The target is the CRISPR-associated endonuclease Cas2 from Bacteroides: MYILITYDVDTTSKEGVRRLRCVAKACMDYGQRVQNSVFECKVTEAQYCLLKERIKSLIDMSLDSIRFYVLSKNENNRVEVVGVETAYKINDALII

The starting binder is a nanobody of 118 residues: EVQLVESGGGLVQAGGSLRLSCAASGSIFLIVIQRWYRQAPGKQRELVASITSVDDISYVDSVKGRFTISRDNAENTLYLQMNSLKPEDTAVYYCWDLVLGRGLRSYWGQGTQVTVSS

Structure prediction before any mutation:
């Protein structure tokens, strides 16, 4: 599976910088950092489930937002959101 | 908004070469995946080559060793070098970009005709 991960975190605080560093380390076990808070990963379904749980334990669920864009060759791509939901829904999601 | 423009198609004899270009313009934060597709008359559009923002490259088996995908990030331009062209390579070639902005969206070029004569 190919996953694009976007992490919305406030890095004006030391806690936010530390959380970003931790999330980046987790994502780089399976891929690369392509922007400061954007990561590309190649994972199995099992690795994806483990990565999601690891990231949930690293972020602040009340302050942070993370999006997992699951990109597949032959299926509808999907977005999974963890943390704070923004004023968006599926209608602002991936169009492939 | 992103716009993709292909160029470099044309008529070439078998065994010849062409280089296709796809110039991207508009509001671009990150191009995540870039691909070349082709569609021959009466056929479904097929994937030809793919490159990610981290240079993970793949090809369909029928073009391996003959075609090379590459890009110039400074010019936002995708390339397809096509060598040892065969009549079965005759198709309209399309570039496709997956772009991250406010969300993740795909964009298609208009296509460029490649015709390989025997």

The site spans several beta strands of Cas2 and its C-terminal tail. The binder's CDR3 loop covers a largely hydrophobic patch, including target Leu4, Val38, Tyr69 and Leu71, and reaches the tail at Leu94 to Ile96. CDR1 meets target Tyr2, Leu4 and Gln35, while CDR2 faces Tyr2 and a polar area formed by target Gln32, Glu40 and Lys42. All structures and binding effects here are computed rather than measured, and they may be mistaken.

## Trial 1: Phe29Arg, Val32Ile, Leu100Ile, Ser106Ile

Binder Phe29 rests on target Gln35, Val32 on target Leu4, and Leu100 on target Leu4, Thr6 and Val38. Binder Ser106 touches target Ile96 and hydrogen-bonds to the backbone of neighboring Ile95. Grafting these four mutations onto the starting design loosens its predicted grip. The variant cannot be placed reliably, so the cause is unclear, and the starting design remains the running best.

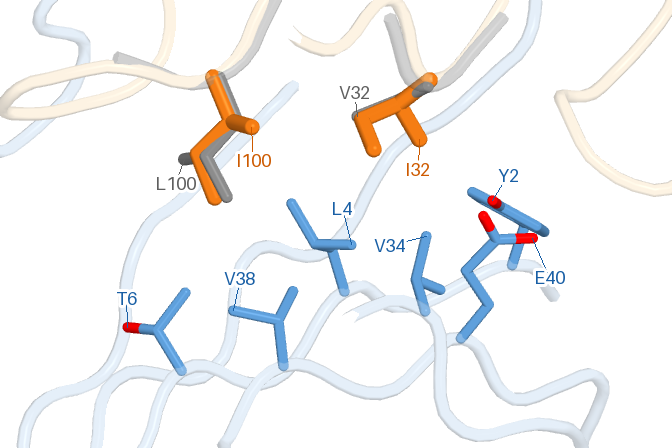
Binder Val32Ile and Leu100Ile are shown near target Leu4, Thr6 and Val38, with old side chains gray, new ones orange and target residues blue. The close-ups each come from a single predicted structure, whose polar contacts are dashed; only those that persist from model to model count as bonds in the text.

## Trial 2: Ser53Ala, Ser58Asp

In CDR2, Ser53 hydrogen-bonds to target Glu40, while Ser58 has no steady partner. With both mutations, the binder is predicted to hold the target more firmly, and they are kept. Binder Ala53 only grazes target Val34 and Glu40, but Asp58 forms a salt bridge with target Lys73. The new charge pair probably outweighs the lost hydrogen bond.

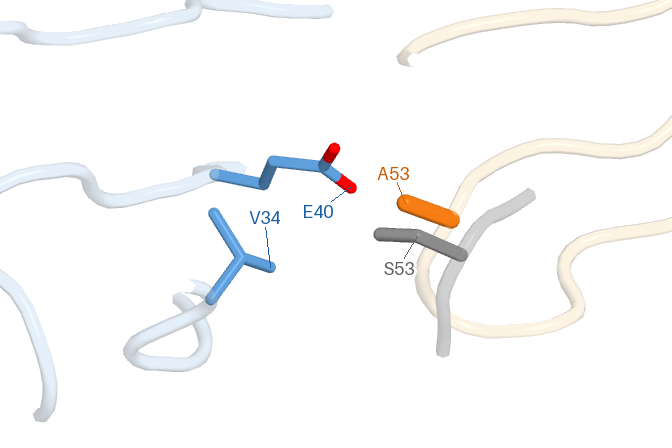
Binder Ser53Ala is shown with target Val34 and Glu40.

## Trial 3: Phe29Val, Ala53Leu

Binder Phe29 now only brushes target Gln35, as Ala53 does target Val34 and Glu40. The double variant is predicted to bind less strongly than the running best and is dropped. No dependable pose emerges, though leucine may be too bulky for position 53.

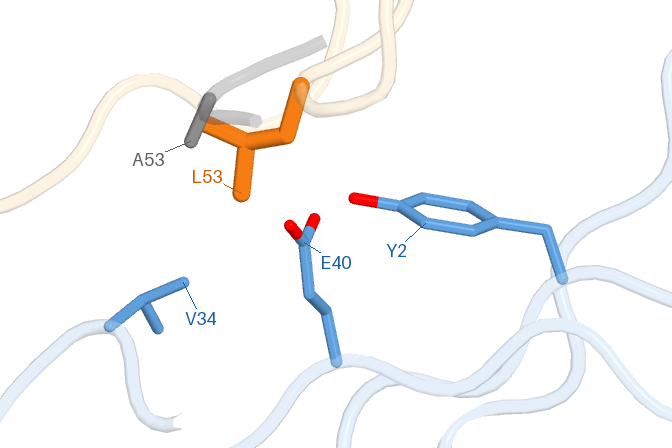
Binder Ala53Leu is shown with target Tyr2, Val34 and Glu40.

## Trial 4: Val32Leu, Ala53Leu

The same Ala53 mutation is paired with enlarging binder Val32, which lies against target Leu4. Grafting them onto the running best greatly loosens its predicted grip, and both are discarded. The binder's placement is uncertain. Crowding against the strands is plausible, but neither leucine can be blamed alone.

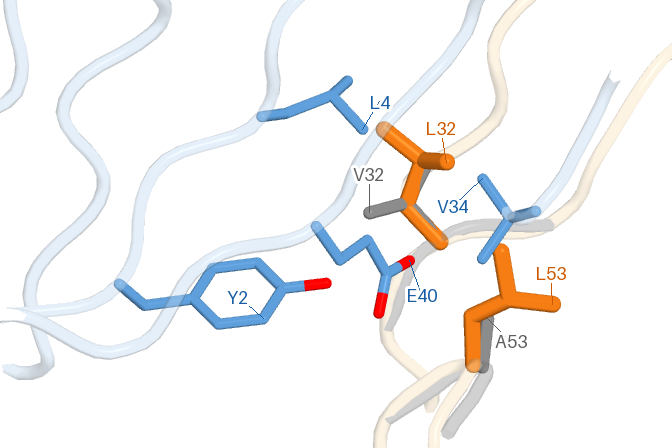
Binder Val32Leu and Ala53Leu are laid onto the earlier pose, beside target Tyr2, Leu4, Val34 and Glu40.

## Trial 5: Val32Ala, Leu100Tyr

Binder Val32 contacts target Leu4, and Leu100 contacts target Thr6 and Val38. With one shrunk and the other enlarged, the binder is expected to hold less firmly, so the running best stands. Binder Tyr100 covers target Leu4, Thr6 and Val38, while Ala32 merely skims target Tyr2 and Leu71. The pose shifts: binder Arg35 gains hydrogen bonds to the target backbone, but binder Leu30, Ile33 and Val54 lose their former partners. Volume added at one position apparently cannot replace volume removed at the other.

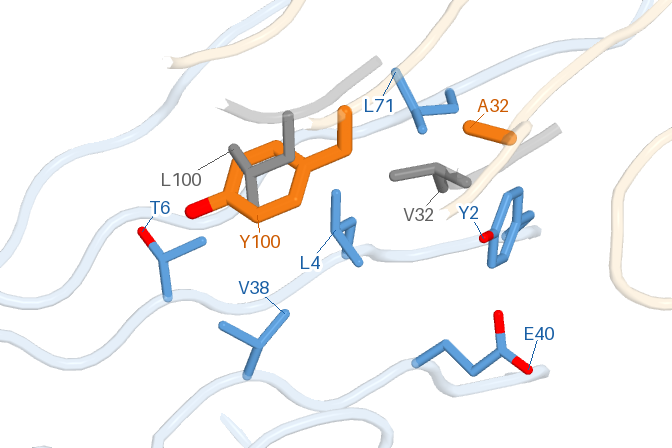
Binder Leu100Tyr and Val32Ala are shown with target Tyr2, Leu4, Thr6, Val38 and Leu71.

## Trial 6: Phe29Ser, Leu98Gly, Gly103Glu, Ser106Lys

Binder Leu98 and Ser106 lean on target Ile96, while Phe29 grazes target Gln35 and Gly103 grazes target Tyr69. The variant's computed binding is about as strong as the running best's, and it is not adopted. Binder Ser29 and Gly98 make no steady contact, Lys106 makes only glancing ones, and Glu103 settles against target Tyr88. Gains elsewhere, including binder Leu47 on target Lys73, may offset the losses.

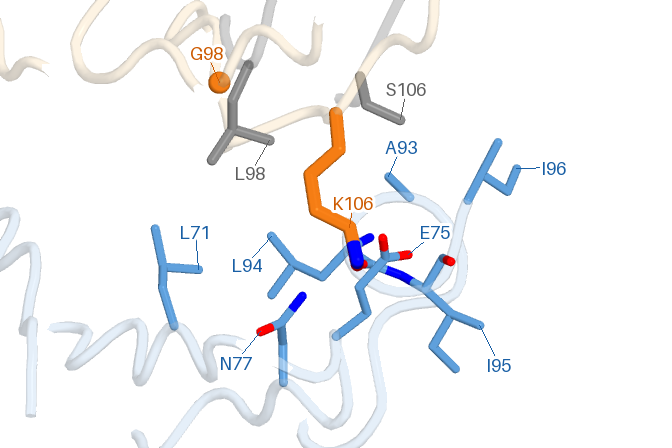
Binder Ser106Lys and Leu98Gly are shown with target Leu71, Glu75, Asn77 and Ala93 to Ile96.

## Trial 7: Phe29Ser, Gln34Lys, Ala53Ser, Val54Ile

Binder Val54 rests on target Gln32. Binder Phe29 and Ala53 still touch the target lightly, and binder Gln34 has no steady contact. Adding these mutations improves the predicted grip, and all four carry forward. The restored Ser53 again hydrogen-bonds to target Glu40, and Ile54 reaches both target Gln32 and Glu40. Because binder Ser29 and Lys34 lack steady partners, the CDR2 pair is the likelier cause, although it is not tested separately.

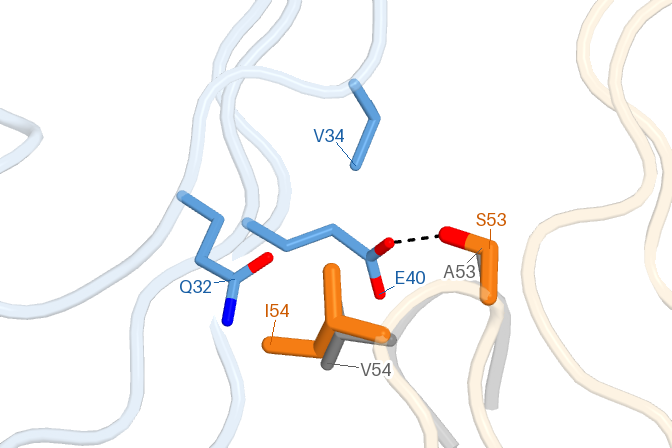
Binder Val54Ile and Ala53Ser are shown with target Gln32, Val34 and Glu40.

## Trial 8: Leu100Ser

Binder Leu100 sits on target Leu4, Thr6 and Val38. With serine there, the binder is predicted to hold far less firmly, so leucine stays. Although no reliable pose results, this single mutation isolates the position. A small polar side chain probably cannot cover the nonpolar surface that leucine shields from water.

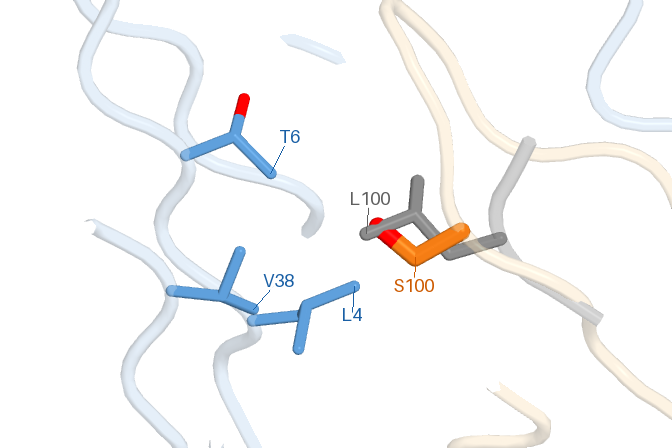
Binder Leu100Ser is shown with target Leu4, Thr6 and Val38.

## Trial 9: Leu30Met, Leu100Ala, Leu104Asp, Arg105Gln

Alongside Leu100, binder Leu104 contacts target Leu4, Tyr69, Leu71 and Leu94. Binder Leu30 meets target Gln35, and Arg105 meets target Ile95. Predicted binding is far weaker than the running best's, and the variant is rejected. It has no trustworthy pose, but shortening one central leucine and replacing the other with a charge would plausibly dismantle the hydrophobic contact.

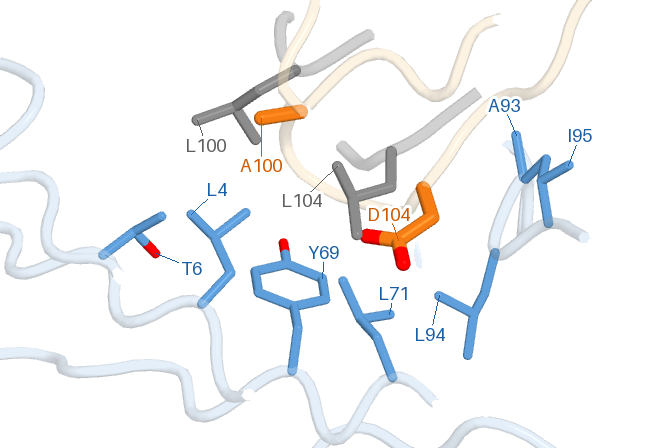
Binder Leu104Asp and Leu100Ala are laid onto the earlier pose, beside target Leu4, Thr6, Tyr69, Leu71 and Leu94.

## Trial 10: Leu104Tyr

This time only binder Leu104 changes, amid target Leu4, Tyr69, Leu71 and Leu94. Grafting in tyrosine sharply loosens the predicted grip, and leucine is retained. The new contacts cannot be assigned confidently. A long, rigid ring with a polar tip may not fit a space that suits leucine.

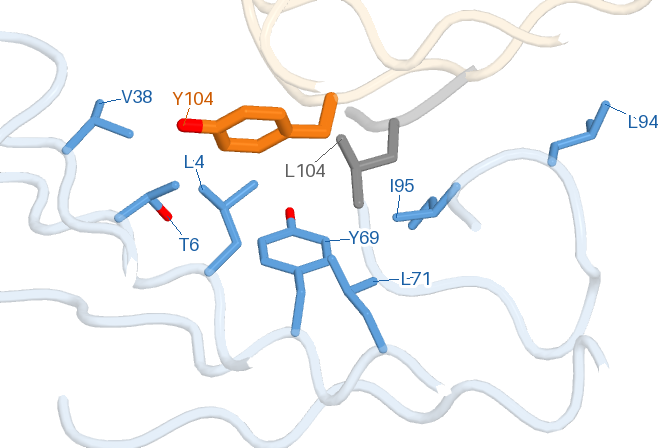
Binder Leu104Tyr is shown with target Leu4, Tyr69, Leu71 and Leu94.

## Trial 11: Val32Ala, Ile54Phe, Leu98Arg, Arg105Tyr

Binder Val32 touches target Tyr2 and Leu4, and Ile54 touches target Gln32 and Glu40. Binder Leu98 and Arg105 lie on target Leu71 and Ile95, respectively. With all four replaced, the modelled hold is much less firm, and none is kept. Lacking a dependable structure, we cannot separate lost packing from added bulk or misplaced charge.

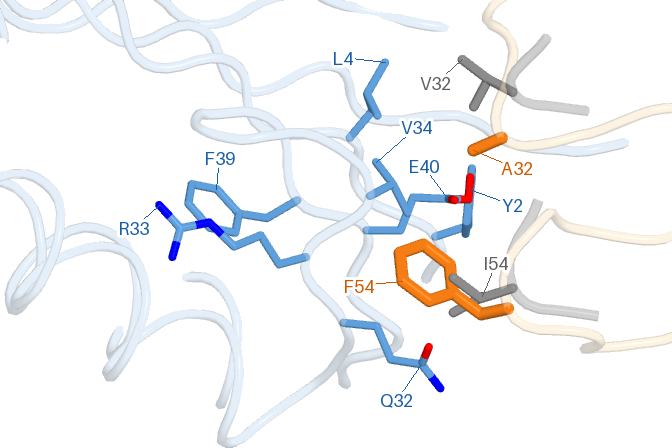
Binder Ile54Phe and Val32Ala are laid onto the earlier pose, beside target Tyr2, Leu4, Gln32 and Glu40.

## Trial 12: Ile33Asn

In CDR1, Ile33 lies against target Tyr2. The asparagine variant is predicted to bind less strongly than the running best and is set aside. Asn33 finds no steady partner, and other packing lapses, including binder Val32 on target Tyr2. A new hydrogen bond from binder Arg35 to the backbone of target Ser72 seemingly cannot repay the loss of nonpolar cover over that ring.

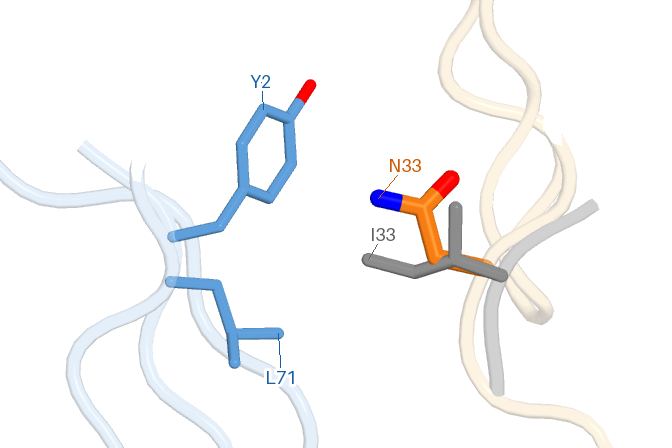
Binder Ile33Asn is shown with target Tyr2 and Leu71.

## Trial 13: Leu100Asp, Arg102Lys

Binder Leu100 covers target Leu4, Thr6 and Val38, whereas Arg102 just brushes target Arg67. Introducing both mutations greatly weakens the predicted grip, and the running best is unchanged. No clear pose emerges. Given the serine result, Asp100 is the likelier cause, since burying an unpaired carboxylate is costly and Arg102Lys preserves charge.

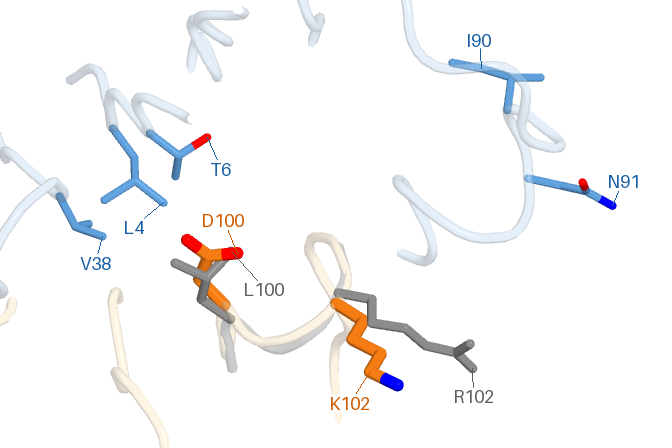
Binder Leu100Asp and Arg102Lys are shown with target Leu4, Thr6, Val38, Ile90 and Asn91.

## Trial 14: Arg35Ala, Asp56Glu, Asp58Glu, Ser106Gly

Binder Asp56 and Asp58 pack against and form salt bridges with target Lys42 and Lys73, respectively. Binder Arg35 skims target Ser72 and Lys73, and Ser106 touches target Ile96. With these mutations, the binder is expected to hold less firmly, and they are dropped. Both glutamates keep the salt bridges but lose the packing against the lysines, although Glu56 reaches target Tyr2. Binder Ala35 and Gly106 have no steady contacts. Preserving charge pairs therefore seems insufficient when the packing around them changes.

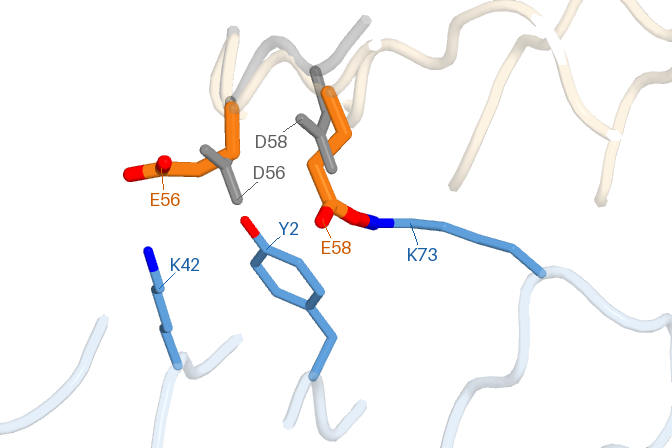
Binder Asp56Glu and Asp58Glu are shown with target Tyr2, Lys42 and Lys73.

## Trial 15: Leu100Phe, Ser106Ile

In CDR3, Leu100 contacts target Leu4, Thr6 and Val38, and Ser106 contacts target Ile96. This more hydrophobic variant has weaker computed binding than the running best and is not kept. Phe100 trades target Val38 for Tyr69, Ile106 moves to target Ile95, and binder Leu104 leaves target Leu4, Leu71 and Leu94 for Ile95. The ring may be displacing the neighboring leucine.

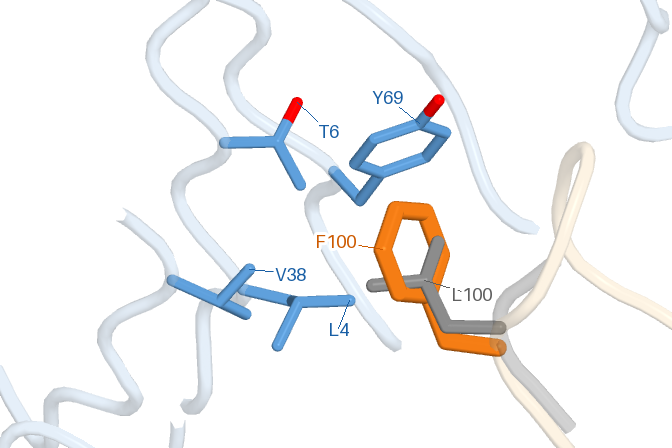
Binder Leu100Phe is shown with target Leu4, Thr6, Val38 and Tyr69.

## Trial 16: Ile33Tyr, Ser106Ile

Binder Ile33 rests on target Tyr2, and Ser106 on target Ile96. Grafting on the larger side chains loosens the predicted grip severely, so neither carries forward. Tyr33 contacts target Leu71 instead of Tyr2, and Ile106 only grazes target Ala93 and Leu94. Binder Leu104 and Arg105 lose target Leu71 and Ile95, respectively. Either mutation could be disturbing CDR3.

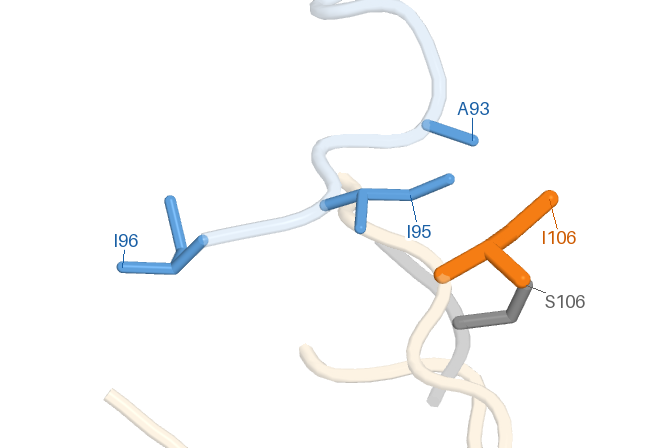
Binder Ser106Ile is shown with target Ala93, Ile95 and Ile96.

## Trial 17: Asp56Tyr

Binder Asp56 lies against target Lys42 and forms a salt bridge with it. With tyrosine there, the binder is predicted to hold far more firmly and becomes the running best. The salt bridge disappears, but Tyr56 packs against both target Tyr2 and Lys42. Target Tyr2 also gains a hydrogen bond from binder Thr52 and packing from binder Ile54, though it loses binder Val32, and binder Leu104 leaves target Leu71. An exposed salt bridge competes with water, so a ring that buries more surface may be worth more here.

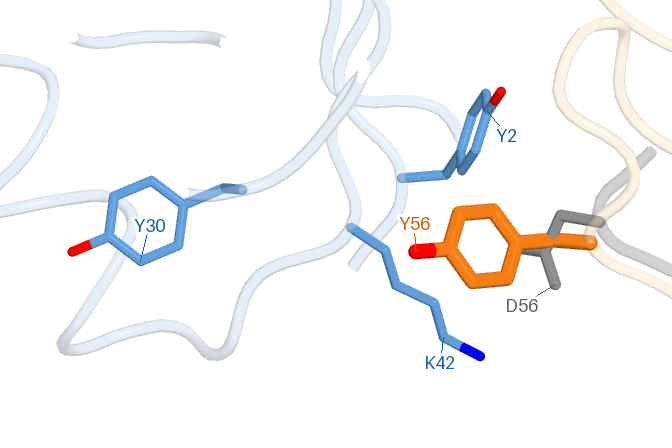
Binder Asp56Tyr is shown with target Tyr2, Tyr30 and Lys42.

## The resulting design

The best design overall is the one from trial 17: EVQLVESGGGLVQAGGSLRLSCAASGSISLIVIKRWYRQAPGKQRELVASITSIDYIDYVDSVKGRFTISRDNAENTLYLQMNSLKPEDTAVYYCWDLVLGRGLRSYWGQGTQVTVSS

It carries Phe29Ser, Gln34Lys, Val54Ile, Asp56Tyr and Ser58Asp, with position 53 back at serine. Its predicted binding is far stronger than the starting design's, with moderate confidence in the modelled interface.

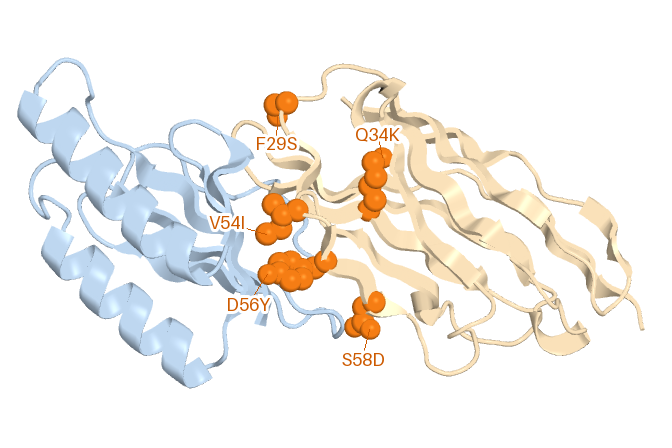
The final complex shows the target in pale blue and the binder in pale orange, with side chains that differ from the start as orange spheres.

The predictions favor a closely fitted aliphatic core. Binder Leu100 and Leu104 cover the patch around target Leu4, supported by binder Val32 and Leu98, while Ile33 covers target Tyr2. In CDR2, they most clearly favor tyrosine at 56, against target Tyr2 and Lys42. The best design also has hydroxyls at binder positions 52 and 53 for target Tyr2 and Glu40, isoleucine at 54, and aspartate at 58 for target Lys73, though none of these is tested alone.

The predictions argue against small polar or charged residues at binder positions 33, 100 and 104, and also against aromatic rings there, although several of those mutations come in combinations. They favor keeping the core's branched side chains at their present size and adding aromatic surface beside it, at binder position 56.